# Shaping a nanobody against a bacterial peptidase A2 domain

The target is a bacterial protein containing a peptidase A2 domain, and the binder is a nanobody.

Target sequence: MGLFRVEIQVLPAVGDTVKTMSVLVDTGASYLALPGSLLTSLGYRPIDRQRVVFATGEAAVWDVAEVRVRLQGRERTVLAFLTPDGAPQLLGAQTLETFGLGVDPLGKRLIPVDAYLAYCS

Starting nanobody: EVQLVESGGGLVQTGDSLRLSCAASGSFLGIATSAWFRQAPGKQRELVARVNFAGSIKYADFAKVRFTISRDTAKQTVYLQMSSLRPEDTAVYYCAVGLLFSAYWGQGTQVTVSS

Predicted starting complex, target first:
Amino acid sequence: MGLFRVEIQVLPAVGDTVKTMSVLVDTGASYLALPGSLLTSLGYRPIDRQRVVFATGEAAVWDVAEVRVRLQGRERTVLAFLTPDGAPQLLGAQTLETFGLGVDPLGKRLIPVDAYLAYCS
Amino acid sequence: EVQLVESGGGLVQTGDSLRLSCAASGSFLGIATSAWFRQAPGKQRELVARVNFAGSIKYADFAKVRFTISRDTAKQTVYLQMSSLRPEDTAVYYCAVGLLFSAYWGQGTQVTVSS
């Protein structure tokens, strides 16, 4: 199994402080998952709440925000779960798609997939 | 890389105790939910016990008196202490680790409890 981490930058909604985060690449997650305390400190506010069911069967209701993220020199606004402290920090499948990226599991790295998506439709 | 290897299963008598171990590769148990599931022949897999990333523990009703889940994050190992075993506890026991929306499973270890 090829779990690996990548660095992202989380841009503030308010103020000037950019936060660099090391997150696990996990395409089992839809959205980015980041600590709610961090996102609130950067000035983000929830836009939605979602009931989530975890792979081990536990469920929760988590807030969702639109968060500005820099990854590999590109900036995008993506959805992020506001997680309780101690939860894993994850980079999800919709986040990768928004950046035009996929996963190379053997090389444990992110790869461009824009051309792949264009000819698979 | 998460790899899970269960051990400690075997054939025992009614009333015996066993301790199952699950060794995890990598350093993720501290941020993960760790769980034991079991599956008897012809039955659906069922939760035995779990400990979440915050340390909160849940047991299935059949397990909460007789079984204890624990973990040692320094050793990256999850344990299931089983006491007062009964024939209906006969099953393959699976270790699982969850990183929220993804789960990783061991190959299972057989526990057989004879009368």
């Amino acid at each position: 199994m090829g779990l690996f981490r990548v660095e992202i930058q989380v841009l503030p909604a308010v103020g000037d402080t950019v936060k660099t985060m090391s997150v696990l690449v996990d395409t089992g997650a839809s959205y980015l998952a980041l600590p709610g305390s961090l996102l609130t400190s950067l000035g983000y506010r929830p836009i939605d709440r979602q009931r989530v069911v975890f792979a081990t069967g536990e469920a929760a209701v988590w807030d969702v925000a639109e968060v500005r993220v820099r990854l590999q020199g590109r900036e995008r606004t993506v959805l992020a779960f506001l997680t309780p402290d101690g939860a894993p920090q994850l980079l999800g499948a919709q986040t990768l798609e928004t950046f035009g990226l996929g996963v190379d599991p053997l090389g444990k790295r992110l790869i461009p997939v824009d051309a792949y998506l264009a000819y698979c439709s | 890389e998460v790899q899970l290897v269960e051990s400690g299963g075997g054939l025992v008598q009614t009333g015996d105790s066993l301790r199952l171990s699950c060794a995890a590769s990598g350093s993720f148990l501290g941020i993960a939910t760790s769980a034991w599931f079991r599956q008897a022949p012809g039955k659906q897999r069922e939760l035995v016990a779990r400990v979440n990333f915050a340390g909160s523990i849940k047991y299935a009703d059949f397990a909460k008196v007789r079984f204890t889940i624990s973990r040692d994050t320094a050793k990256q190992t999850v344990y299931l202490q089983m006491s007062s075993l009964r024939p209906e506890d006969t099953a393959v026991y699976y270790c699982a680790v969850g990183l929220l929306f993804s789960a990783y499973w061991g190959q299972g270890t057989q526990v057989t409890v004879s009368s």

The site combines a hydrophobic patch, formed by the target's Val52, Phe54, Trp62 and Leu90, with neighbouring loops and the amino terminus. The nanobody reaches it mainly through its variable loops, CDR1, CDR2 and CDR3. Numbering is sequential along each chain and follows no antibody scheme.

All structures and outcomes here come from computation, and none is measured. Each variant makes substitutions in the running best binder and is compared with it.

## CDR1 and the tip of CDR3

What happens on changing leucine 29 to proline, where the leucine makes no lasting contact with the target? Predicted affinity rises, and this variant becomes the running best. Pro29 rests against the target's Leu3 and Leu24. Its ring probably stiffens CDR1 while offering a nonpolar surface to both leucines.

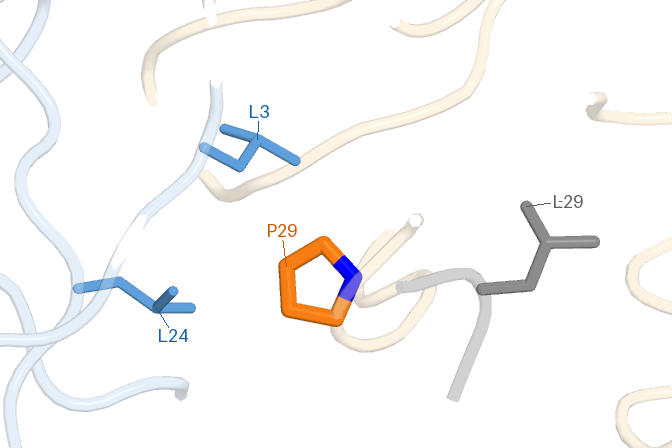
Leucine 29 to proline beside the target's Leu3 and Leu24, with the old binder laid onto the new pose, the old side chain gray, the new one orange and target residues blue. The close-ups each come from a single predicted structure, whose polar contacts are dashed; a bond that most other predictions lack is treated as absent in the text.

What about asparagine 52 to tyrosine, leucine 100 to glutamine and phenylalanine 101 to asparagine together? The binder's Asn52 hydrogen-bonds to the target's Glu58, while the other two occupy the hydrophobic patch. Predicted affinity falls steeply, and the model cannot place the binder reliably. Burying polar amides among nonpolar groups is a likely cost, though the tyrosine may share the blame.

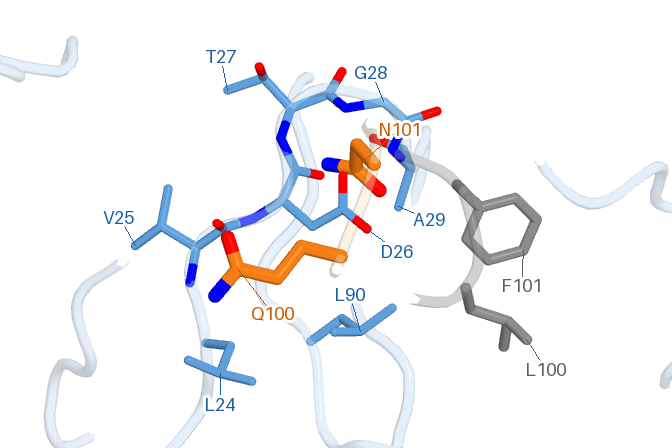
Leucine 100 to glutamine and phenylalanine 101 to asparagine, laid onto the earlier pose near the target's Asp26, Ala29 and Leu90.

How does leucine 100 to phenylalanine fare, given that the leucine touches the target's Phe54, Trp62, Pro88 and Leu90? It is expected to hurt, so leucine stays. The ring keeps those partners and adds Ala87, but the binder's Phe37, Phe53 and Leu99 each lose a contact. In this setting, the extra bulk may unsettle its neighbours.

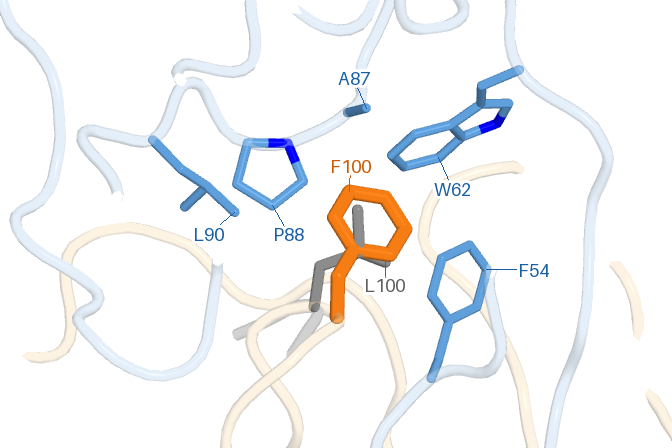
Leucine 100 to phenylalanine among the target's Phe54, Trp62, Ala87, Pro88 and Leu90.

Suppose we combine asparagine 52 to leucine with leucine 99 to glutamine: what follows? The asparagine bonds to the target's Glu58, and the leucine lies against its Leu3, Leu24 and Asp26. The pair is predicted to weaken binding greatly and yields no trustworthy pose. Either removing a hydrogen-bond donor or making a hydrophobic contact polar could be responsible.

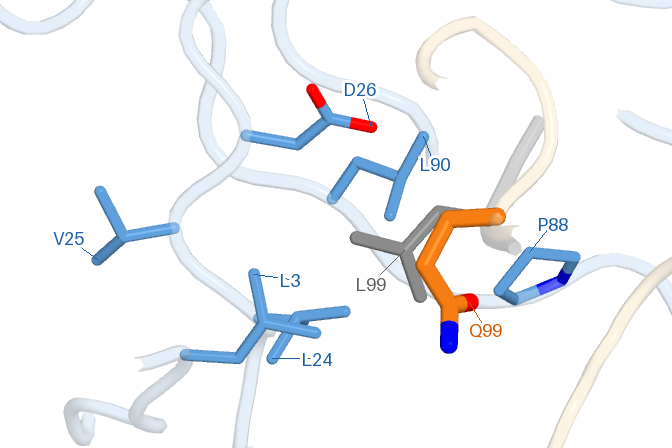
Leucine 99 to glutamine near the target's Leu3, Leu24 and Asp26.

## The loops around the target's Thr56 and Pro88

What comes of threonine 33 to phenylalanine, where the threonine only grazes the target's Thr56? Predicted affinity holds about level, and the running best is unchanged. The ring covers the target's Ala55 and Thr56, but the binder's Asn52 loses its hydrogen bond and Phe53 leaves the target's Trp62. Gains and losses may cancel.

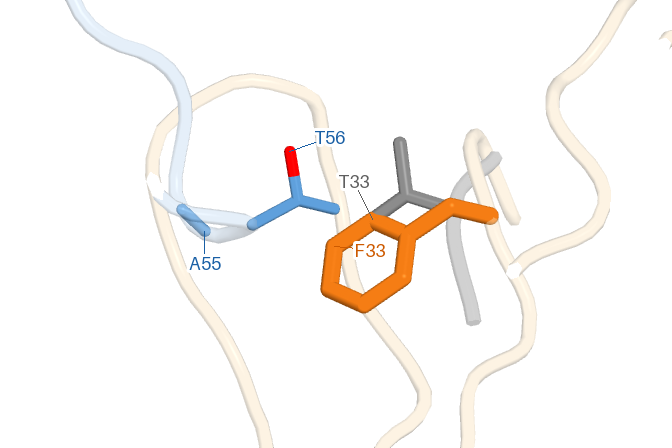
Threonine 33 to phenylalanine beside the target's Ala55 and Thr56.

And if threonine 33 to phenylalanine comes with glycine 30 to glutamine and phenylalanine 53 to tryptophan? The glycine has no stable partner, while the binder's Phe53 lies against the target's Trp62 and its loop from Pro84 to Pro88. Predicted affinity increases, and all three substitutions are carried forward. Gln30 hydrogen-bonds to the backbone of the target's Gly86 and Ala87, Trp53 lies along the same loop, and Phe33 again covers Ala55 and Thr56. A firmer hold on that loop plausibly helps, although the individual contributions are unknown.

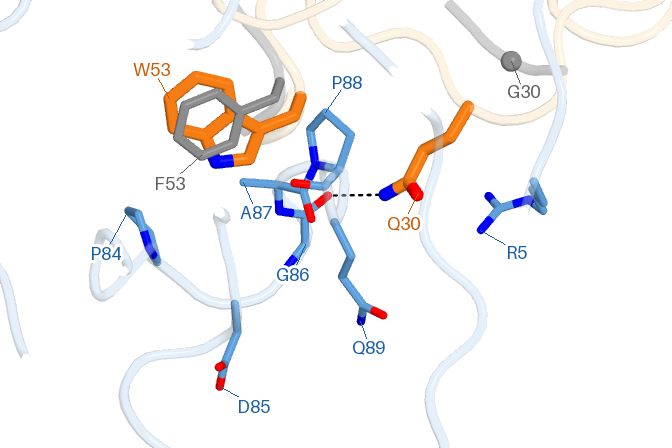
Glycine 30 to glutamine and phenylalanine 53 to tryptophan along the target's loop from Pro84 to Pro88.

What does alanine 32 to methionine do, where the alanine touches the target's Pro88? Predicted affinity decreases sharply. Methionine also meets Pro88, while the binder's Gln30, Leu99 and Phe101 each lose a contact and other contacts form. This reshuffling suggests too little room for a long side chain.

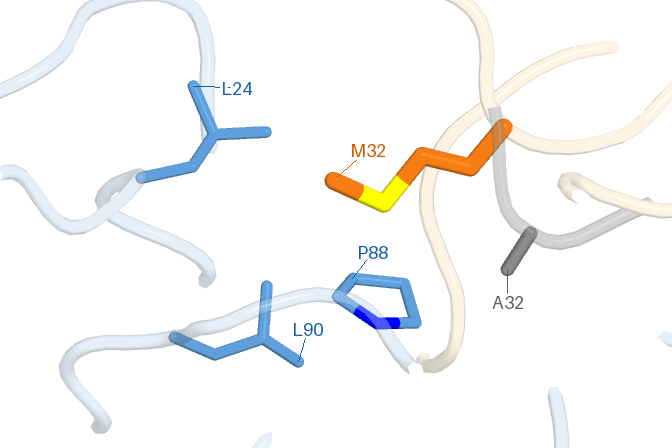
Alanine 32 to methionine near the target's Leu24, Pro88 and Leu90.

## The hydrophobic patch and its borders

What would leucine 100 to phenylalanine do now, with the leucine touching the target's Trp62, Pro88 and Leu90 but no longer Phe54? This time it is predicted to strengthen binding, and it joins the running best. The ring reaches the target's Phe54 and Ala87, giving up Leu90, and the binder's Trp53 gains a hydrogen bond to the backbone of the target's Asp85. The substitutions at 30, 33 and 53 have probably left a space that suits the larger residue. An outcome thus depends on the surrounding sequence.

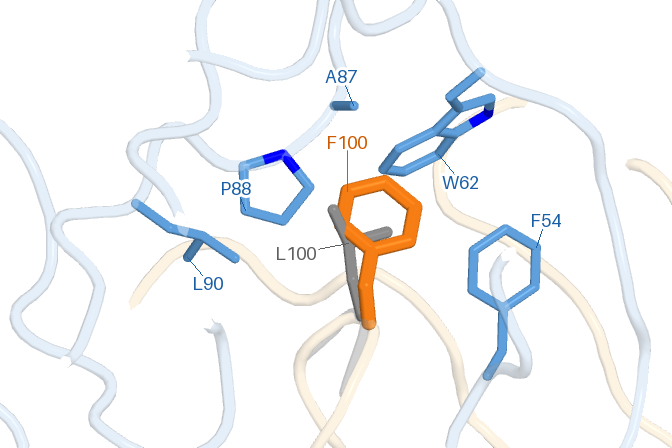
Leucine 100 to phenylalanine with the target's Phe54, Trp62, Ala87, Pro88 and Leu90.

Where does phenylalanine 33 to leucine lead, with the ring lying over the target's Ala55 and Thr56? It is expected to hurt badly. Leucine trades Ala55 for Phe54, the binder's Arg50 loses its salt bridge to the target's Glu58, and Trp53 loses its backbone bond. The ring made little difference alone earlier, so it may now support neighbours that have settled around it.

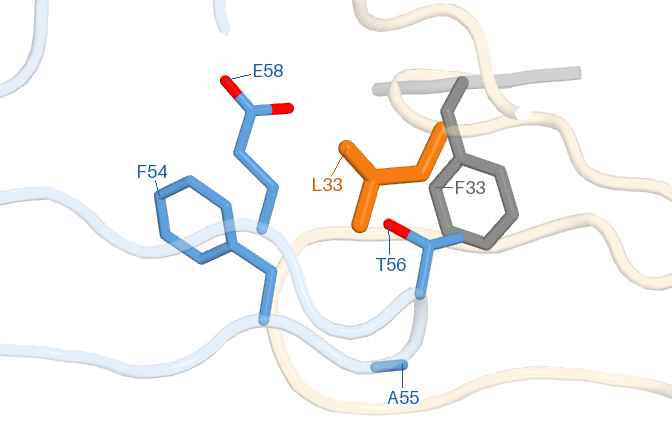
Phenylalanine 33 to leucine near the target's Phe54, Ala55, Thr56 and Glu58.

How about proline 29 to aspartate with glutamine 30 to leucine? The proline touches the target's Leu3 and Leu24, and the glutamine bonds to its Gly86 backbone. Predicted affinity falls. Aspartate merely brushes the target's Arg5 and leucine finds no lasting partner, so both lost interactions probably contribute.

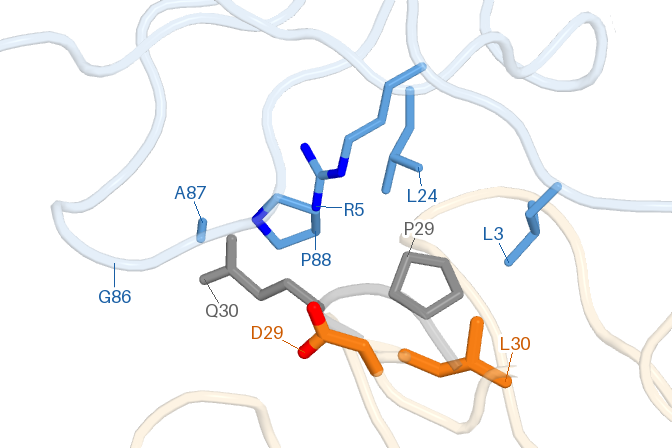
Proline 29 to aspartate and glutamine 30 to leucine near the target's Leu3, Arg5, Leu24 and Gly86.

What if glutamine 30 to leucine accompanies tryptophan 53 to arginine and phenylalanine 100 to methionine? The first two residues bond to the backbone of the target's Pro84 to Pro88 loop, and the third sits in the patch. Predicted affinity decreases heavily. Methionine still fills the patch, but the binder's Leu30 turns to the target's Leu3, and Arg53 lands near the target's Arg5. Charge repulsion and release of the loop are likely causes.

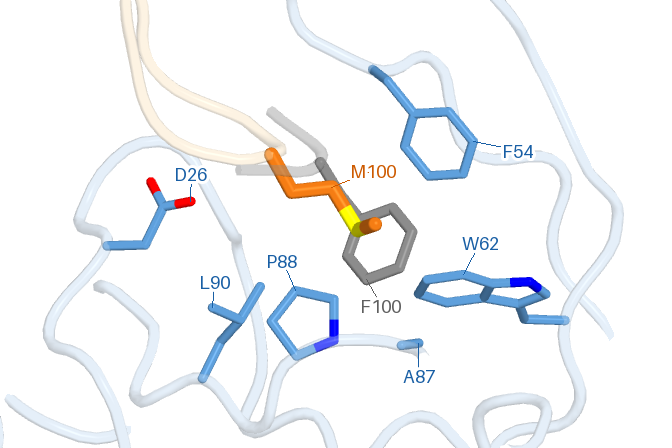
Phenylalanine 100 to methionine among the target's Asp26, Phe54, Trp62, Pro88 and Leu90.

What should we expect from phenylalanine 33 to tyrosine with serine 102 to glycine? The ring covers the target's Ala55 and Thr56, and the serine hydrogen-bonds to its Asp26. These substitutions are predicted to weaken binding severely, leaving the pose uncertain. The added hydroxyl may fit poorly, or glycine may loosen CDR3 as it removes the bond.

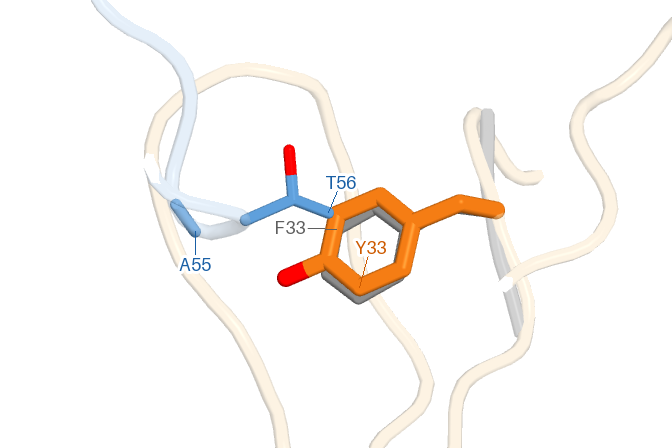
Phenylalanine 33 to tyrosine beside the target's Ala55 and Thr56.

How do proline 29 to methionine, leucine 99 to arginine and phenylalanine 100 to leucine act together? The proline and leucine both touch the target's Leu24, the leucine also meets Asp26, Pro88 and Leu90, and the ring occupies the patch. Predicted affinity falls a long way. The binder's Arg99 forms a salt bridge with the target's Asp26, but Met29 has no steady partner, and Gln30 and Trp53 lose their backbone bonds. The new charge pair apparently cannot repay those losses.

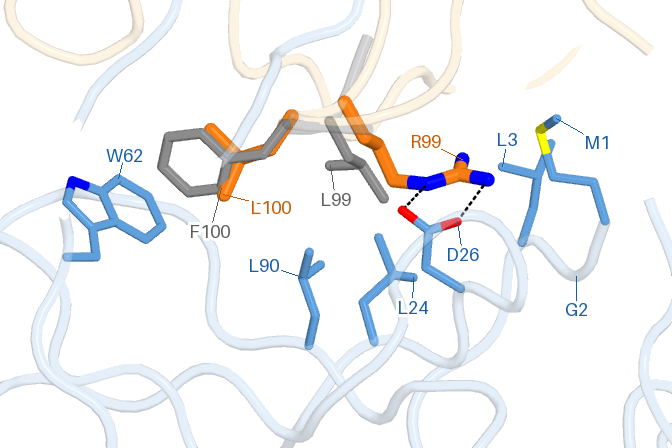
Leucine 99 to arginine and phenylalanine 100 to leucine near the target's Leu3, Leu24, Asp26, Trp62 and Leu90.

What results from phenylalanine 33 to isoleucine with phenylalanine 101 to isoleucine? The first ring covers the target's Ala55 and Thr56, and the second nestles among its Ala29, Val52, Phe54, Trp62 and Phe81. The pair is expected to hurt greatly, and no dependable pose emerges. Isoleucine is still hydrophobic, so shape probably matters at one or both positions.

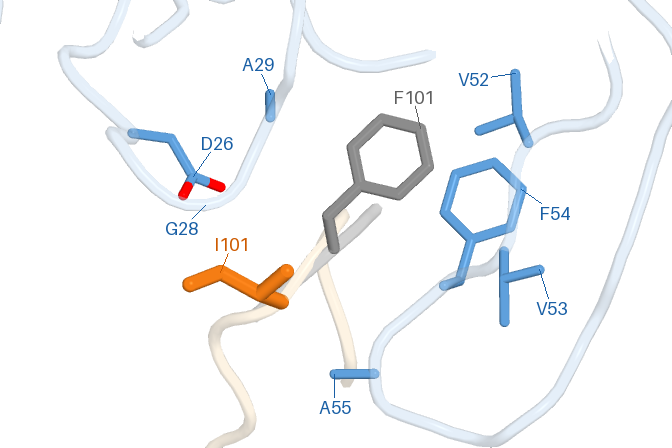
Phenylalanine 101 to isoleucine near the target's Ala29, Val52, Val53 and Phe54.

## Toward the target's amino terminus

Does isoleucine 31 to valine matter, when the isoleucine only skims the target's Pro88? Predicted affinity is essentially unchanged, and isoleucine stays. Valine makes the same glancing contact, so the missing carbon probably contributes little.

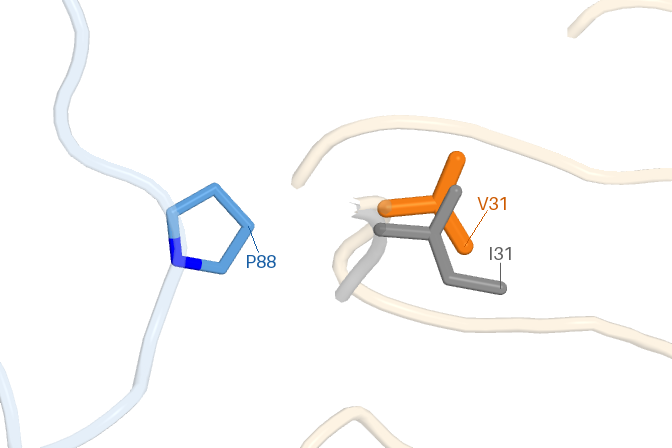
Isoleucine 31 to valine beside the target's Pro88.

What of isoleucine 31 to tryptophan with tyrosine 104 to tryptophan, where the tyrosine leans on the target's Leu3? Predicted affinity rises, giving a new running best. Both tryptophans contact Leu3, and the binder's Trp104 also reaches the target's Met1. Their broad rings likely shield this nonpolar end of the chain, but neither can be credited alone.

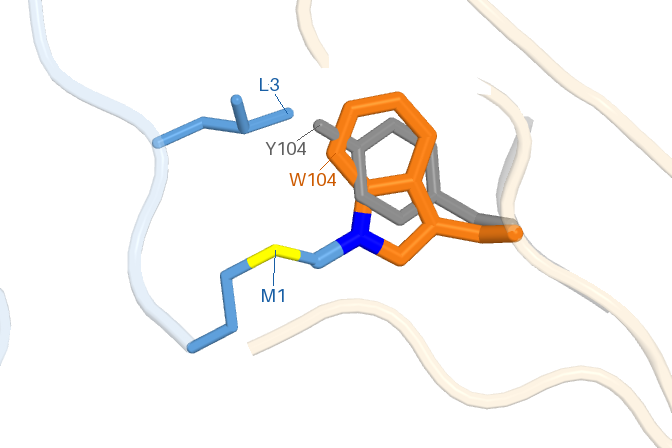
Tyrosine 104 to tryptophan with the target's Met1 and Leu3.

What happens with serine 102 to tyrosine, where the serine bonds to the target's Asp26? Predicted affinity decreases, so serine stays. Tyrosine touches the target's Met1 but gives up the hydrogen bond, suggesting that a short hydroxyl-bearing side chain better suits the aspartate.

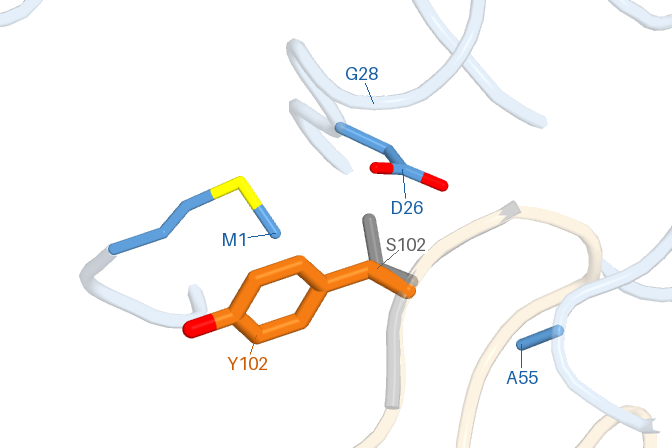
Serine 102 to tyrosine near the target's Met1, Asp26, Gly28 and Ala55.

## What this target wants from a binder

The overall best carries Pro29, Gln30, Trp31, Phe33, Trp53, Phe100 and Trp104. Its interface is modelled with confidence, and it is predicted to bind far more strongly than the starting nanobody.

Final nanobody: EVQLVESGGGLVQTGDSLRLSCAASGSFPQWAFSAWFRQAPGKQRELVARVNWAGSIKYADFAKVRFTISRDTAKQTVYLQMSSLRPEDTAVYYCAVGLFFSAWWGQGTQVTVSS

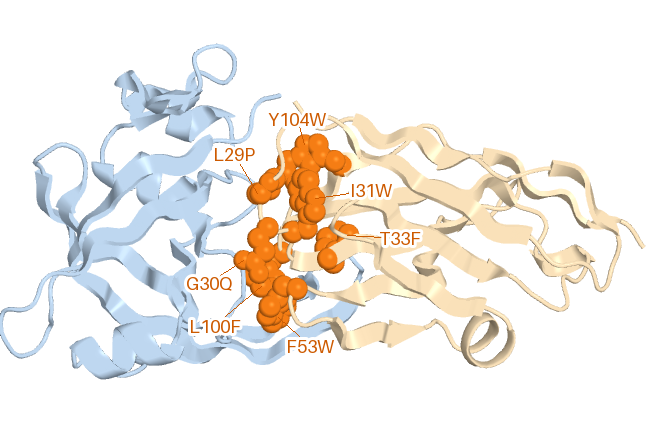
The whole final complex, with the target pale blue, the binder pale orange and side chains that differ from the start as orange spheres.

The predictions favor a nonpolar CDR3 tip on the hydrophobic patch: Leu99, Phe101 and, once its neighbours suit it, Phe100, whose backbone also bonds to the target's Ala55. Positions 99 and 101 change only alongside others, so their preferences are less certain.

Around this core, the predictions favor Pro29 and broad rings at 31 and 104 against the target's Leu3, a small residue at 32, and Phe33 over the target's Thr56. The binder's Gln30 and Trp53 supply hydrogen bonds to the loop backbone, Ser102 bonds to the target's Asp26, and Arg50 pairs with its Glu58.

The computed outcomes argue against bulk at 32 or 102 and against leucine at 33 in the later design. More tentatively, they discourage polar or charged side chains at 99 to 101 and a positive charge at 53 facing the target's Arg5.